Reading an antibody interface with the copper chaperone CopZ

A lysine projects from a glutamate-rich helix of CopZ, a bacterial copper chaperone, offering a positive charge among negative ones. We follow variants of an antibody Fv modelled against this helix and the neighbouring loops. All structures and outcomes here come from computation, not from measurement.

The target sequence: MESVSINVQGMSCGHCVSAVEGSVSKLSGVSSVKVDLGANLVEVTFDKEAVSLEKIKAEIEEQGYDVVA

The starting design: VH: QVQLVQSGAEVKKPGASVKVSCKASGYDFLKSNIHWVRQAPGQGLEWMGRIHPGAGRTKYAPRLQDRVTMTRDTSTSTVYMELSSLRSEDTAVYYCARLRQYYPDYWGQGTTVTVSS VL: DVVMTQSPLSLPVTLGQPASISCKSSQSVEDDYGAISLNWFQQRPGQSPRRLIYWASHRDSGVPDRFSGSGSGTDFTLKISRVEAEDVGVYYCMQTLQSPYTFGQGTRLEIK

The predicted pose of the binder on its target:
């Protein structure tokens, strides 16, 4: 299991939390996801053998938010 | 099967506006971005922006942001792209597309917009 | 804006021979998470574009394995191992790391 904090812009409300947490948590291999609106972070714990960080990033972006370097 | 079906061709005068529709079917409309890409005659592709239909969140190419508006109607699974203050250089084929990594891409058939005096 | 520069712009190829298309970006299209936001599209005459490659090297489902992508940083290549008649069209690279997303100028592949 690995943990990562992903910098995400465009999350401005509680519906954003539900959208991101809901979509990312459905990815096979993700054990937890937590959005920190105040810090603009999405914290993800995942099995790198089951899901890639690239796929997690892509899922967040598909919700209409920007993953920032 | 995923389909994106666009509205028909348009002929407009300079200074007018155009609104192109893109009706989605075969997937969960609310959960994927729709992108708009245009192509002037004999030219390459230009990304115009995207909309997330679930939240209505948009991001526009800065060069177009003063003239482009993207909206959606969740009851008809349709997105719209409206371009105002049309110029002759806006003559192009306009495509909507679902460009999701790890999943097949899908494109509308294209909508020809001709701007002429 | 990230400028994507393709070469060559015109690529006549004999059927059955390999083809190679270069795409260079004005800055890295790789984020801090290791994702390379570089895509390749094919547009056959009179058709909508179709994605061939995402994340620089991942072939989309249904894309023939004669197409392959490679590269990192700012230098990327699309290769076709044996060109077929159906490969005629224009090929574009596209970066999706930062807004505005930008395409290369296109490479027209023709059978000579």
């Amino acid at each position: 299991m690995e943990s990562v904090s992903i910098n995400v812009q465009g999350m401005s409300c509680g519906h954003c939390v539900s959208a991101v947490e809901g979509s990312v948590s459905k990815l096979s291999g993700v054990s937890s996801v937590k959005v920190d609106l105040g810090a603009n972070l999405v914290e993800v714990t995942f099995d790198k053998e089951a899901v890639s960080l690239e796929k997690i990033k892509a899922e967040i972006e598909e919700q209409g938010y920007d993953v920032v370097a | 099967q995923v389909q994106l079906v666009q509205s028909g061709a348009e002929v407009k005068k300079p200074g007018a506006s155009v609104k192109v529709s893109c009706k989605a079917s075969g997937y969960d409309f609310l959960k994927s971005n729709i992108h708009w890409v245009r192509q002037a005659p004999g030219q390459g592709l230009e990304w115009m922006g995207r909309i997330h239909p679930g939240a209505g969140r948009t991001k526009y190419a800065p060069r177009l942001q003063d003239r482009v508006t993207m909206t959606r109607d969740t009851s008809t699974s349709t997105v719209y792209m409206e371009l105002s203050s049309l110029r002759s250089e806006d003559t192009a084929v306009y495509y909507c597309a679902r460009l999701r990594q790890y999943y097949p891409d899908y494109w509308g058939q294209g909508t020809t917009v001709t701007v002429s005096s | 804006d990230v400028v994507m520069t393709q070469s060559p712009l015109s690529l006549p190829v004999t059927l059955g021979q390999p083809a190679s298309i270069s795409c260079k970006s004005s800055q890295s299209v790789e984020d801090d998470y290791g994702a390379i936001s570089l895509n390749w599209f094919q547009q056959r005459p009179g058709q909508s574009p179709r994605r061939l490659i995402y994340w620089a090297s991942h072939r989309d489902s249904g894309v023939p394995d004669r197409f392959s992508g490679s590269g990192s940083g700012t230098d990327f290549t699309l290769k076709i191992s044996r060109v077929e008649a159906e490969d005629v069209g224009v090929y574009y690279c596209m970066q999706t790391l930062q807004s505005p997303y930008t395409f290369g100028q296109g490479t027209r592949l023709e059978i000579k």

Numbering runs sequentially along each chain, and binder residues carry VH or VL. At the start, that lysine, target K57, meets VL D31 and VL S37, while VH reaches along the helix and into the loop bearing target G64, Y65 and D66. Each step is compared with the current lead, initially the starting design.

Step 1. Within the binder, the VH N33→E/VH L99→F/VL G34→R change decreases predicted affinity. No reliable pose emerges. VH N33 normally hydrogen bonds with target E61 and E62, so a glutamate there may be repelled, but the three swaps cannot be judged separately.

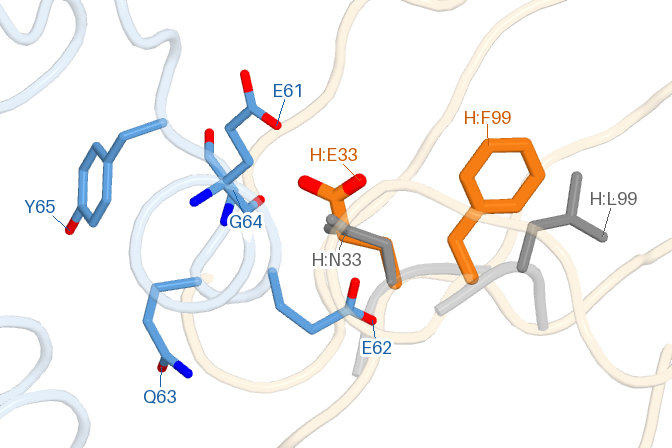
VH N33→E/VH L99→F, overlaid on the earlier pose near target E61 to Y65, with old side chains gray, new ones orange and target residues blue. Here and below, any dashes link polar atoms that lie close in one sampled model; the text goes by what most predictions agree on, which may be fewer bonds.

Step 2. With VL D32→K/VL A35→T, the binder is predicted to bind far more readily. VL K32 adds a backbone-to-backbone hydrogen bond with target A69. VL T35 keeps alanine's contact with target E54 and adds a hydrogen bond to target K57. The new hydroxyl and the removal of a negative charge facing an acidic protein may both help. This becomes the current lead.

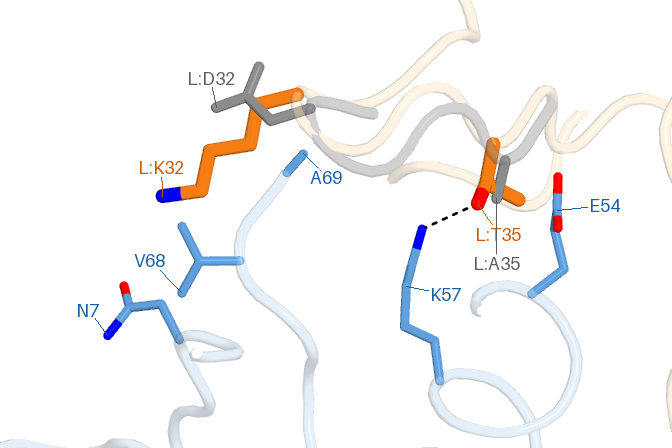
VL D32→K/VL A35→T with target N7, E54, K57, V68 and A69.

Step 3. Should VL T35→Y be made, predicted recognition deteriorates sharply. Threonine fits against target E54 and K57, whereas the tyrosine variant cannot be placed with confidence. The ring is probably too large for this spot.

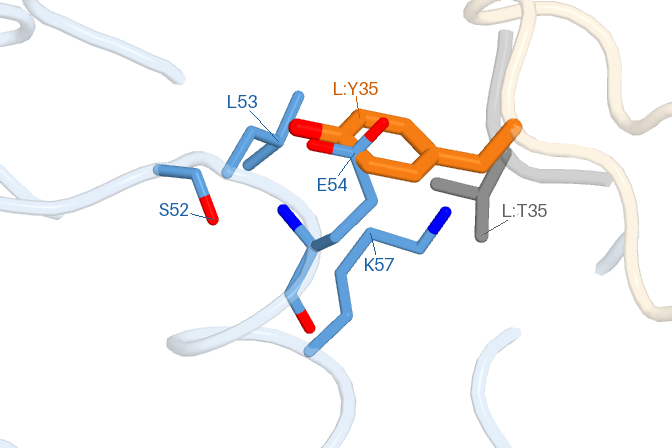
VL T35→Y, overlaid on the earlier pose near target L53, E54 and K57.

Step 4. The VH Y102→K variant is expected to bind more weakly than the current lead. Tyrosine rests against target K55 and hydrogen bonds to target E59. Lysine keeps only the first contact, and may also suffer from lying beside another lysine.

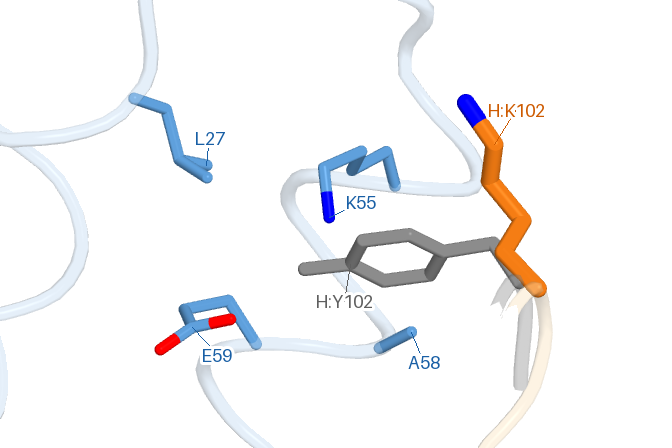
VH Y102→K with target L27, K55, A58 and E59.

Step 5. The VH H52→Y/VL D31→W/VL Y33→T change greatly decreases predicted affinity, and the pose becomes uncertain. In the lead, VH H52 bonds to the backbone of target E62, VL D31 forms a salt bridge with target K57, and VL Y33 covers target I6, L53, K57 and V67. Disturbing any of these could be costly.

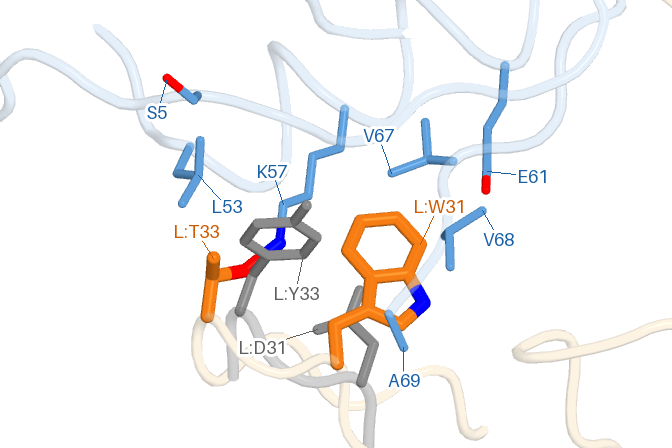
VL D31→W/VL Y33→T with target L53, K57, V67 and A69.

Step 6. Carrying VH R57→F/VL L97→P, the binder is predicted to bind far less readily, with no dependable pose. Phenylalanine cannot reproduce arginine's hydrogen bonds to target Q63, G64 and Y65. Proline replaces a leucine touching target A69 and may also distort its own loop.

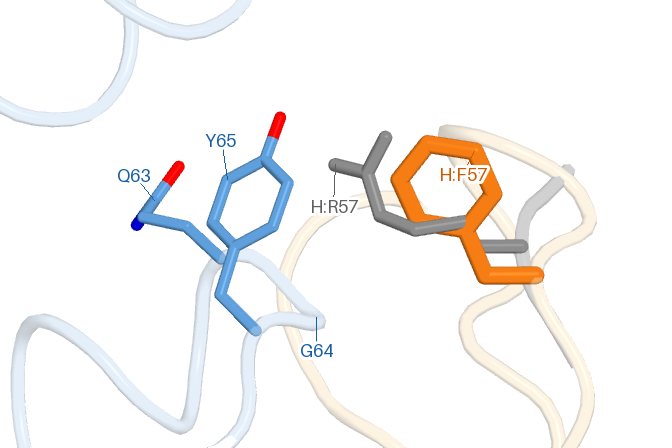
VH R57→F with target Q63, G64 and Y65.

Step 7. Should VH Y103→K be made, predicted recognition improves. Neither side chain touches the target consistently, so contacts do not explain the gain, though longer-range attraction to the acidic surface is possible. The swap joins the current lead.

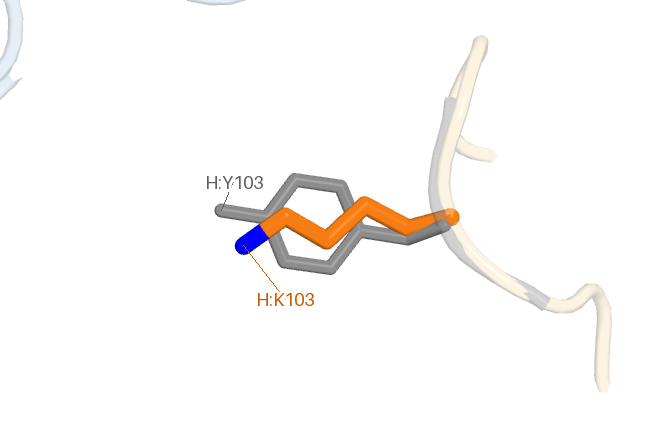
VH Y103→K, with no target residue near enough to draw.

Step 8. The VH A55→N variant is expected to bind about as strongly as the current lead. Asparagine reaches the backbone of target Q63, which alanine does not. VH R57 meanwhile gains contact with target G10 but loses its bond to target Y65, and VH S32 leaves target E62. These changes seem to cancel, and the swap is not kept.

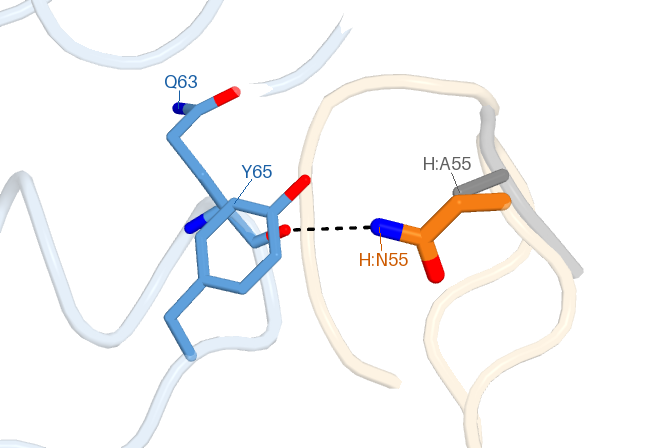
VH A55→N with target Q63 and Y65.

Step 9. The VH Y102→H/VL G34→N/VL L97→Y change greatly decreases predicted affinity. Histidine retains target K55 but loses target A58 and the bond to target E59, echoing step 4. VL N34 finds no stable partner, VL Y97 still touches target A69, and VL K32 loses its backbone bond there. The blame may be shared.

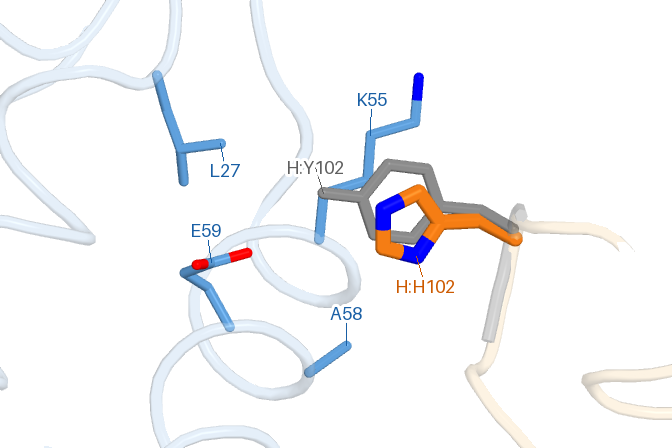
VH Y102→H with target L27, K55, A58 and E59.

Step 10. With VL Y33→R, the binder is predicted to bind far less readily. Arginine keeps target L53 but gives up target I6, K57 and V67, and its hydrogen bond goes to the backbone of target S5 instead of N7. VL K32 also leaves target A69. This largely hydrophobic patch beside a lysine appears to suit an aromatic ring better than a flexible cation.

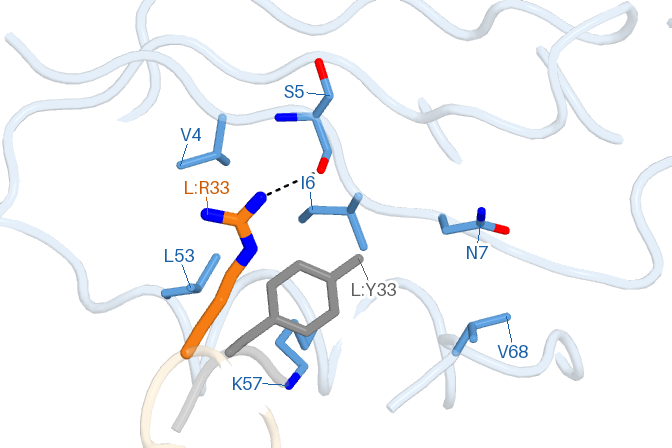
VL Y33→R with target S5, I6, N7, L53 and K57.

Step 11. Should VH R100→W/VL W55→R be made, predicted recognition deteriorates sharply. VH W100 still touches target E62 but cannot form arginine's salt bridge to target E59, which also loses its bond from VH Y102. VL R55 keeps target E54 but loses tryptophan's contact with target K55. Either swap could be responsible.

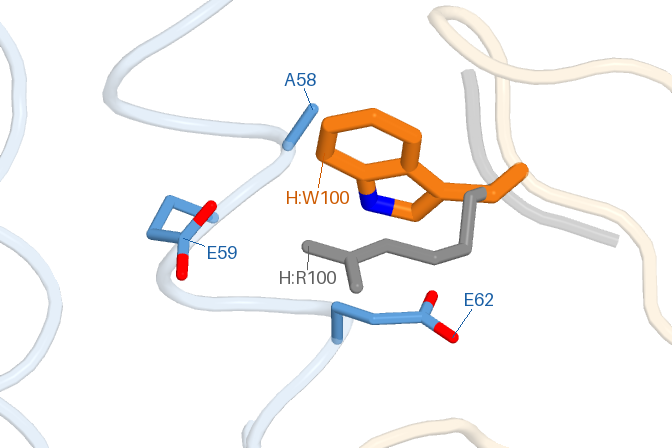
VH R100→W with target A58, E59 and E62.

Step 12. The VH H52→Q/VH A55→N/VL T35→S variant is expected to bind more strongly than the current lead, and replaces it. Glutamine preserves histidine's bond to the backbone of target E62 and its packing against target Q63 and G64. Asparagine adds a bond to the backbone of target Q63, and serine keeps the bond to target K57 with less bulk. Since VH A55→N alone is neutral, the gain presumably involves the other swaps or the combination.

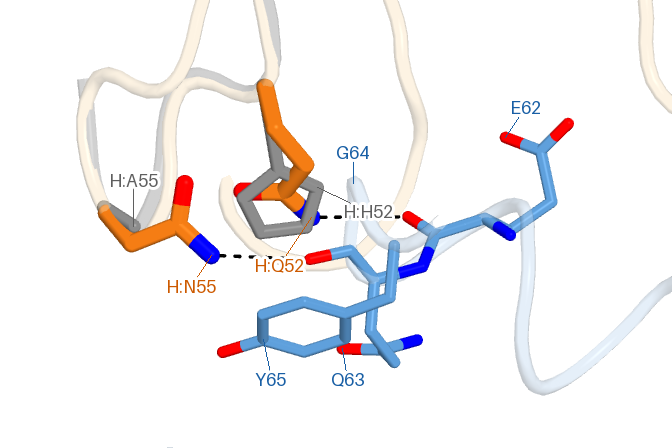
VH H52→Q/VH A55→N with target E62, Q63, G64 and Y65.

Step 13. The VH K59→H change greatly decreases predicted affinity. Lysine forms a salt bridge with target D66, while histidine, shorter and mostly uncharged, makes no lasting contact. Contacts elsewhere with target N7, E62 and G64 also lapse, suggesting that this charge pair steadies the wider interface.

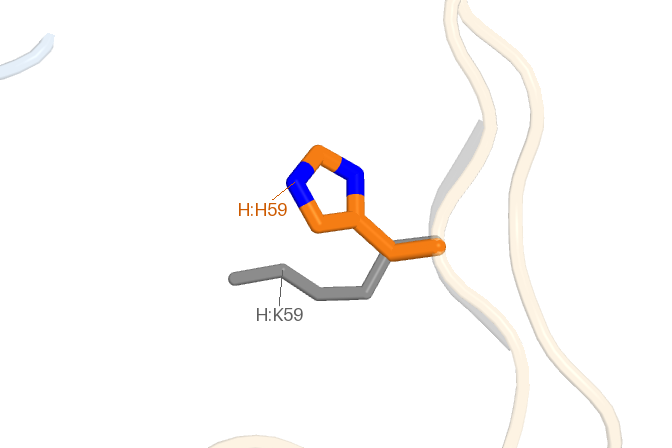
VH K59→H, with the old binder overlaid on the new pose and no target residue near enough to draw.

Step 14. With VH R100→N, the binder is predicted to bind much as before. Asparagine keeps the contact with target E62 and loses the salt bridge to target E59. However, VH K103 now pairs with that glutamate, and VH Q101 reaches target A58 and E61, so neighbours appear to compensate. The current lead retains arginine.

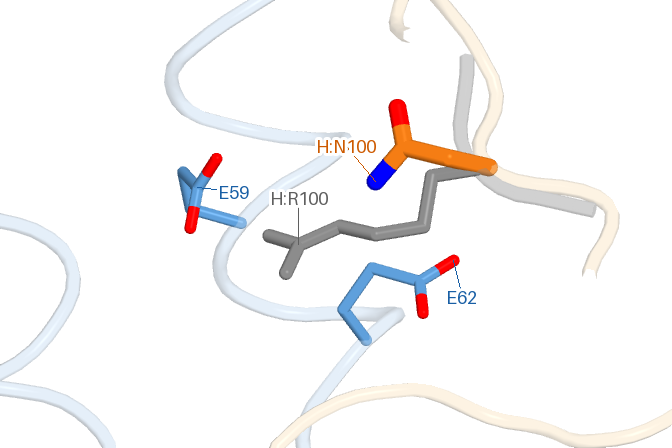
VH R100→N with target E59 and E62.

Step 15. Should VH L99→N/VH Y102→M/VL S35→R be made, predicted recognition deteriorates sharply, leaving no trustworthy pose. VH L99 only grazes target E62 in the lead. Methionine lacks tyrosine's hydroxyl for target E59, and arginine brings bulk and positive charge toward target K57. Both are plausible causes, though neither is isolated.

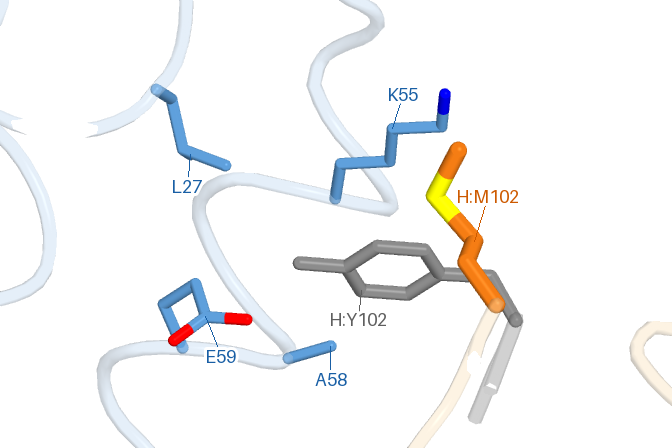
VH Y102→M, overlaid on the earlier pose near target K55, A58 and E59.

Step 16. The VL S35→P variant is expected to bind far more weakly than the current lead. Proline touches target E54 and K57 but lacks serine's hydrogen bond. VL K32 loses its bonds to target N7 and A69, and VL Y33 leaves target K57, as though the rigid ring reshapes the loop.

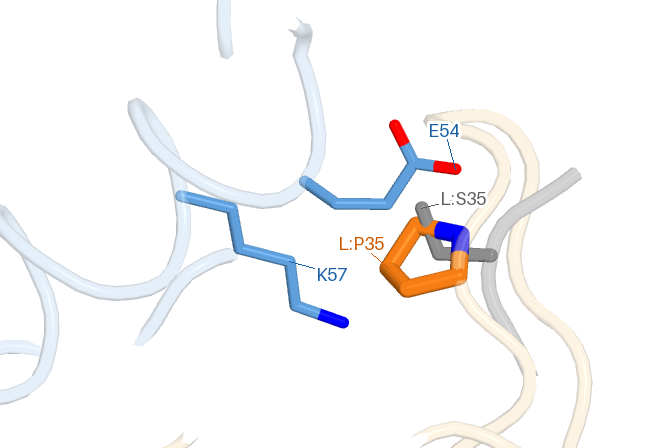
VL S35→P with target E54 and K57.

Step 17. The VH R57→W/VH K103→N change greatly decreases predicted affinity. Tryptophan lies against target G10, C16 and Y65 without arginine's bonds to the backbone of target G10 and G64. VH position 103 has no stable contact either way. Each swap removes a positive charge, which may also weaken attraction to CopZ.

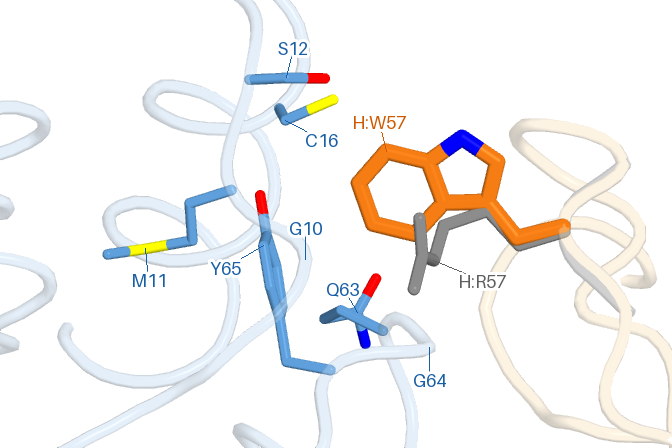
VH R57→W with target G10, C16, G64 and Y65.

Step 18. With VH Q52→F/VL S35→D, the binder is predicted to bind far less readily. Phenylalanine covers target E62 to G64 but lacks glutamine's hydrogen bond, and VH N55 loses its bond to target Q63. Aspartate forms a salt bridge with target K57 yet sits close to the like charge of target E54. Lost bonds, repulsion or both may outweigh the new pair.

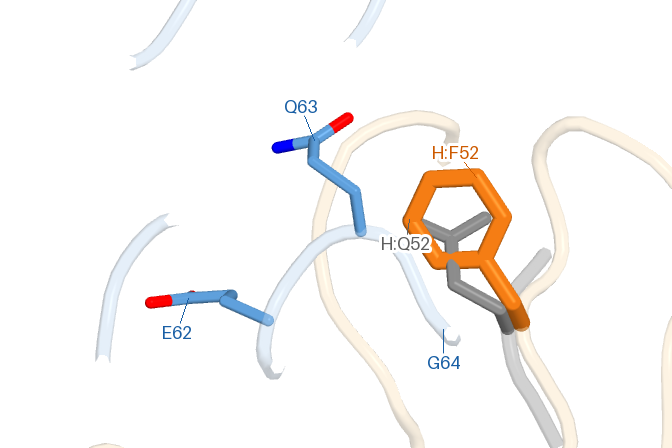
VH Q52→F with target E62, Q63 and G64.

The best design overall is that of step 12, carrying VH H52→Q/VH A55→N/VH Y103→K/VL D32→K/VL A35→S. It is predicted to bind far better than the start, with a confidently modelled interface.

Its sequence: VH: QVQLVQSGAEVKKPGASVKVSCKASGYDFLKSNIHWVRQAPGQGLEWMGRIQPGNGRTKYAPRLQDRVTMTRDTSTSTVYMELSSLRSEDTAVYYCARLRQYKPDYWGQGTTVTVSS VL: DVVMTQSPLSLPVTLGQPASISCKSSQSVEDKYGSISLNWFQQRPGQSPRRLIYWASHRDSGVPDRFSGSGSGTDFTLKISRVEAEDVGVYYCMQTLQSPYTFGQGTRLEIK

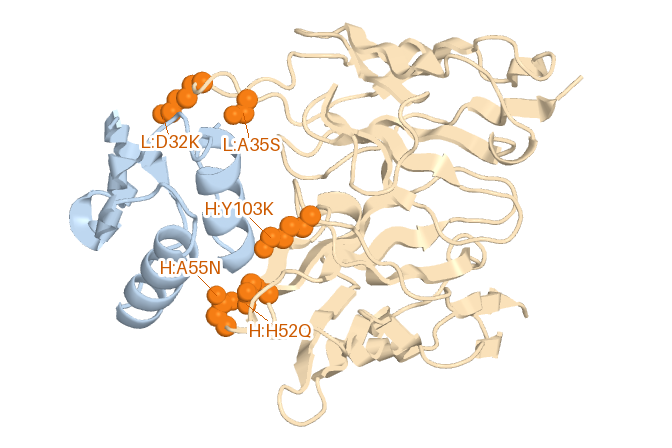
The whole final complex, with the target pale blue, the binder pale orange and side chains that differ from the start as orange spheres.

On VL, the predictions favor tyrosine at 33 over target I6 and L53, and a small hydroxyl side chain at 35 bonding to target K57. The best design supports these with VL D31 paired to target K57, VL K32 bonded to target N7 and A69, and VL W55 against the helix, although those positions change only in combinations.

On VH, they favor lysine at 59 for target D66, tyrosine at 102 for target K55, A58 and E59, and lysine over tyrosine at 103. Less directly, they favor hydrogen bond donors at VH 52 and 57 facing the target's exposed backbone, while VH 100 tolerates asparagine. They argue against bulk or proline at VL 35, arginine at VL 33 and loss of the VH 59 salt bridge, and probably against trading the polar contacts of VH 52 and 57 for large aromatic rings.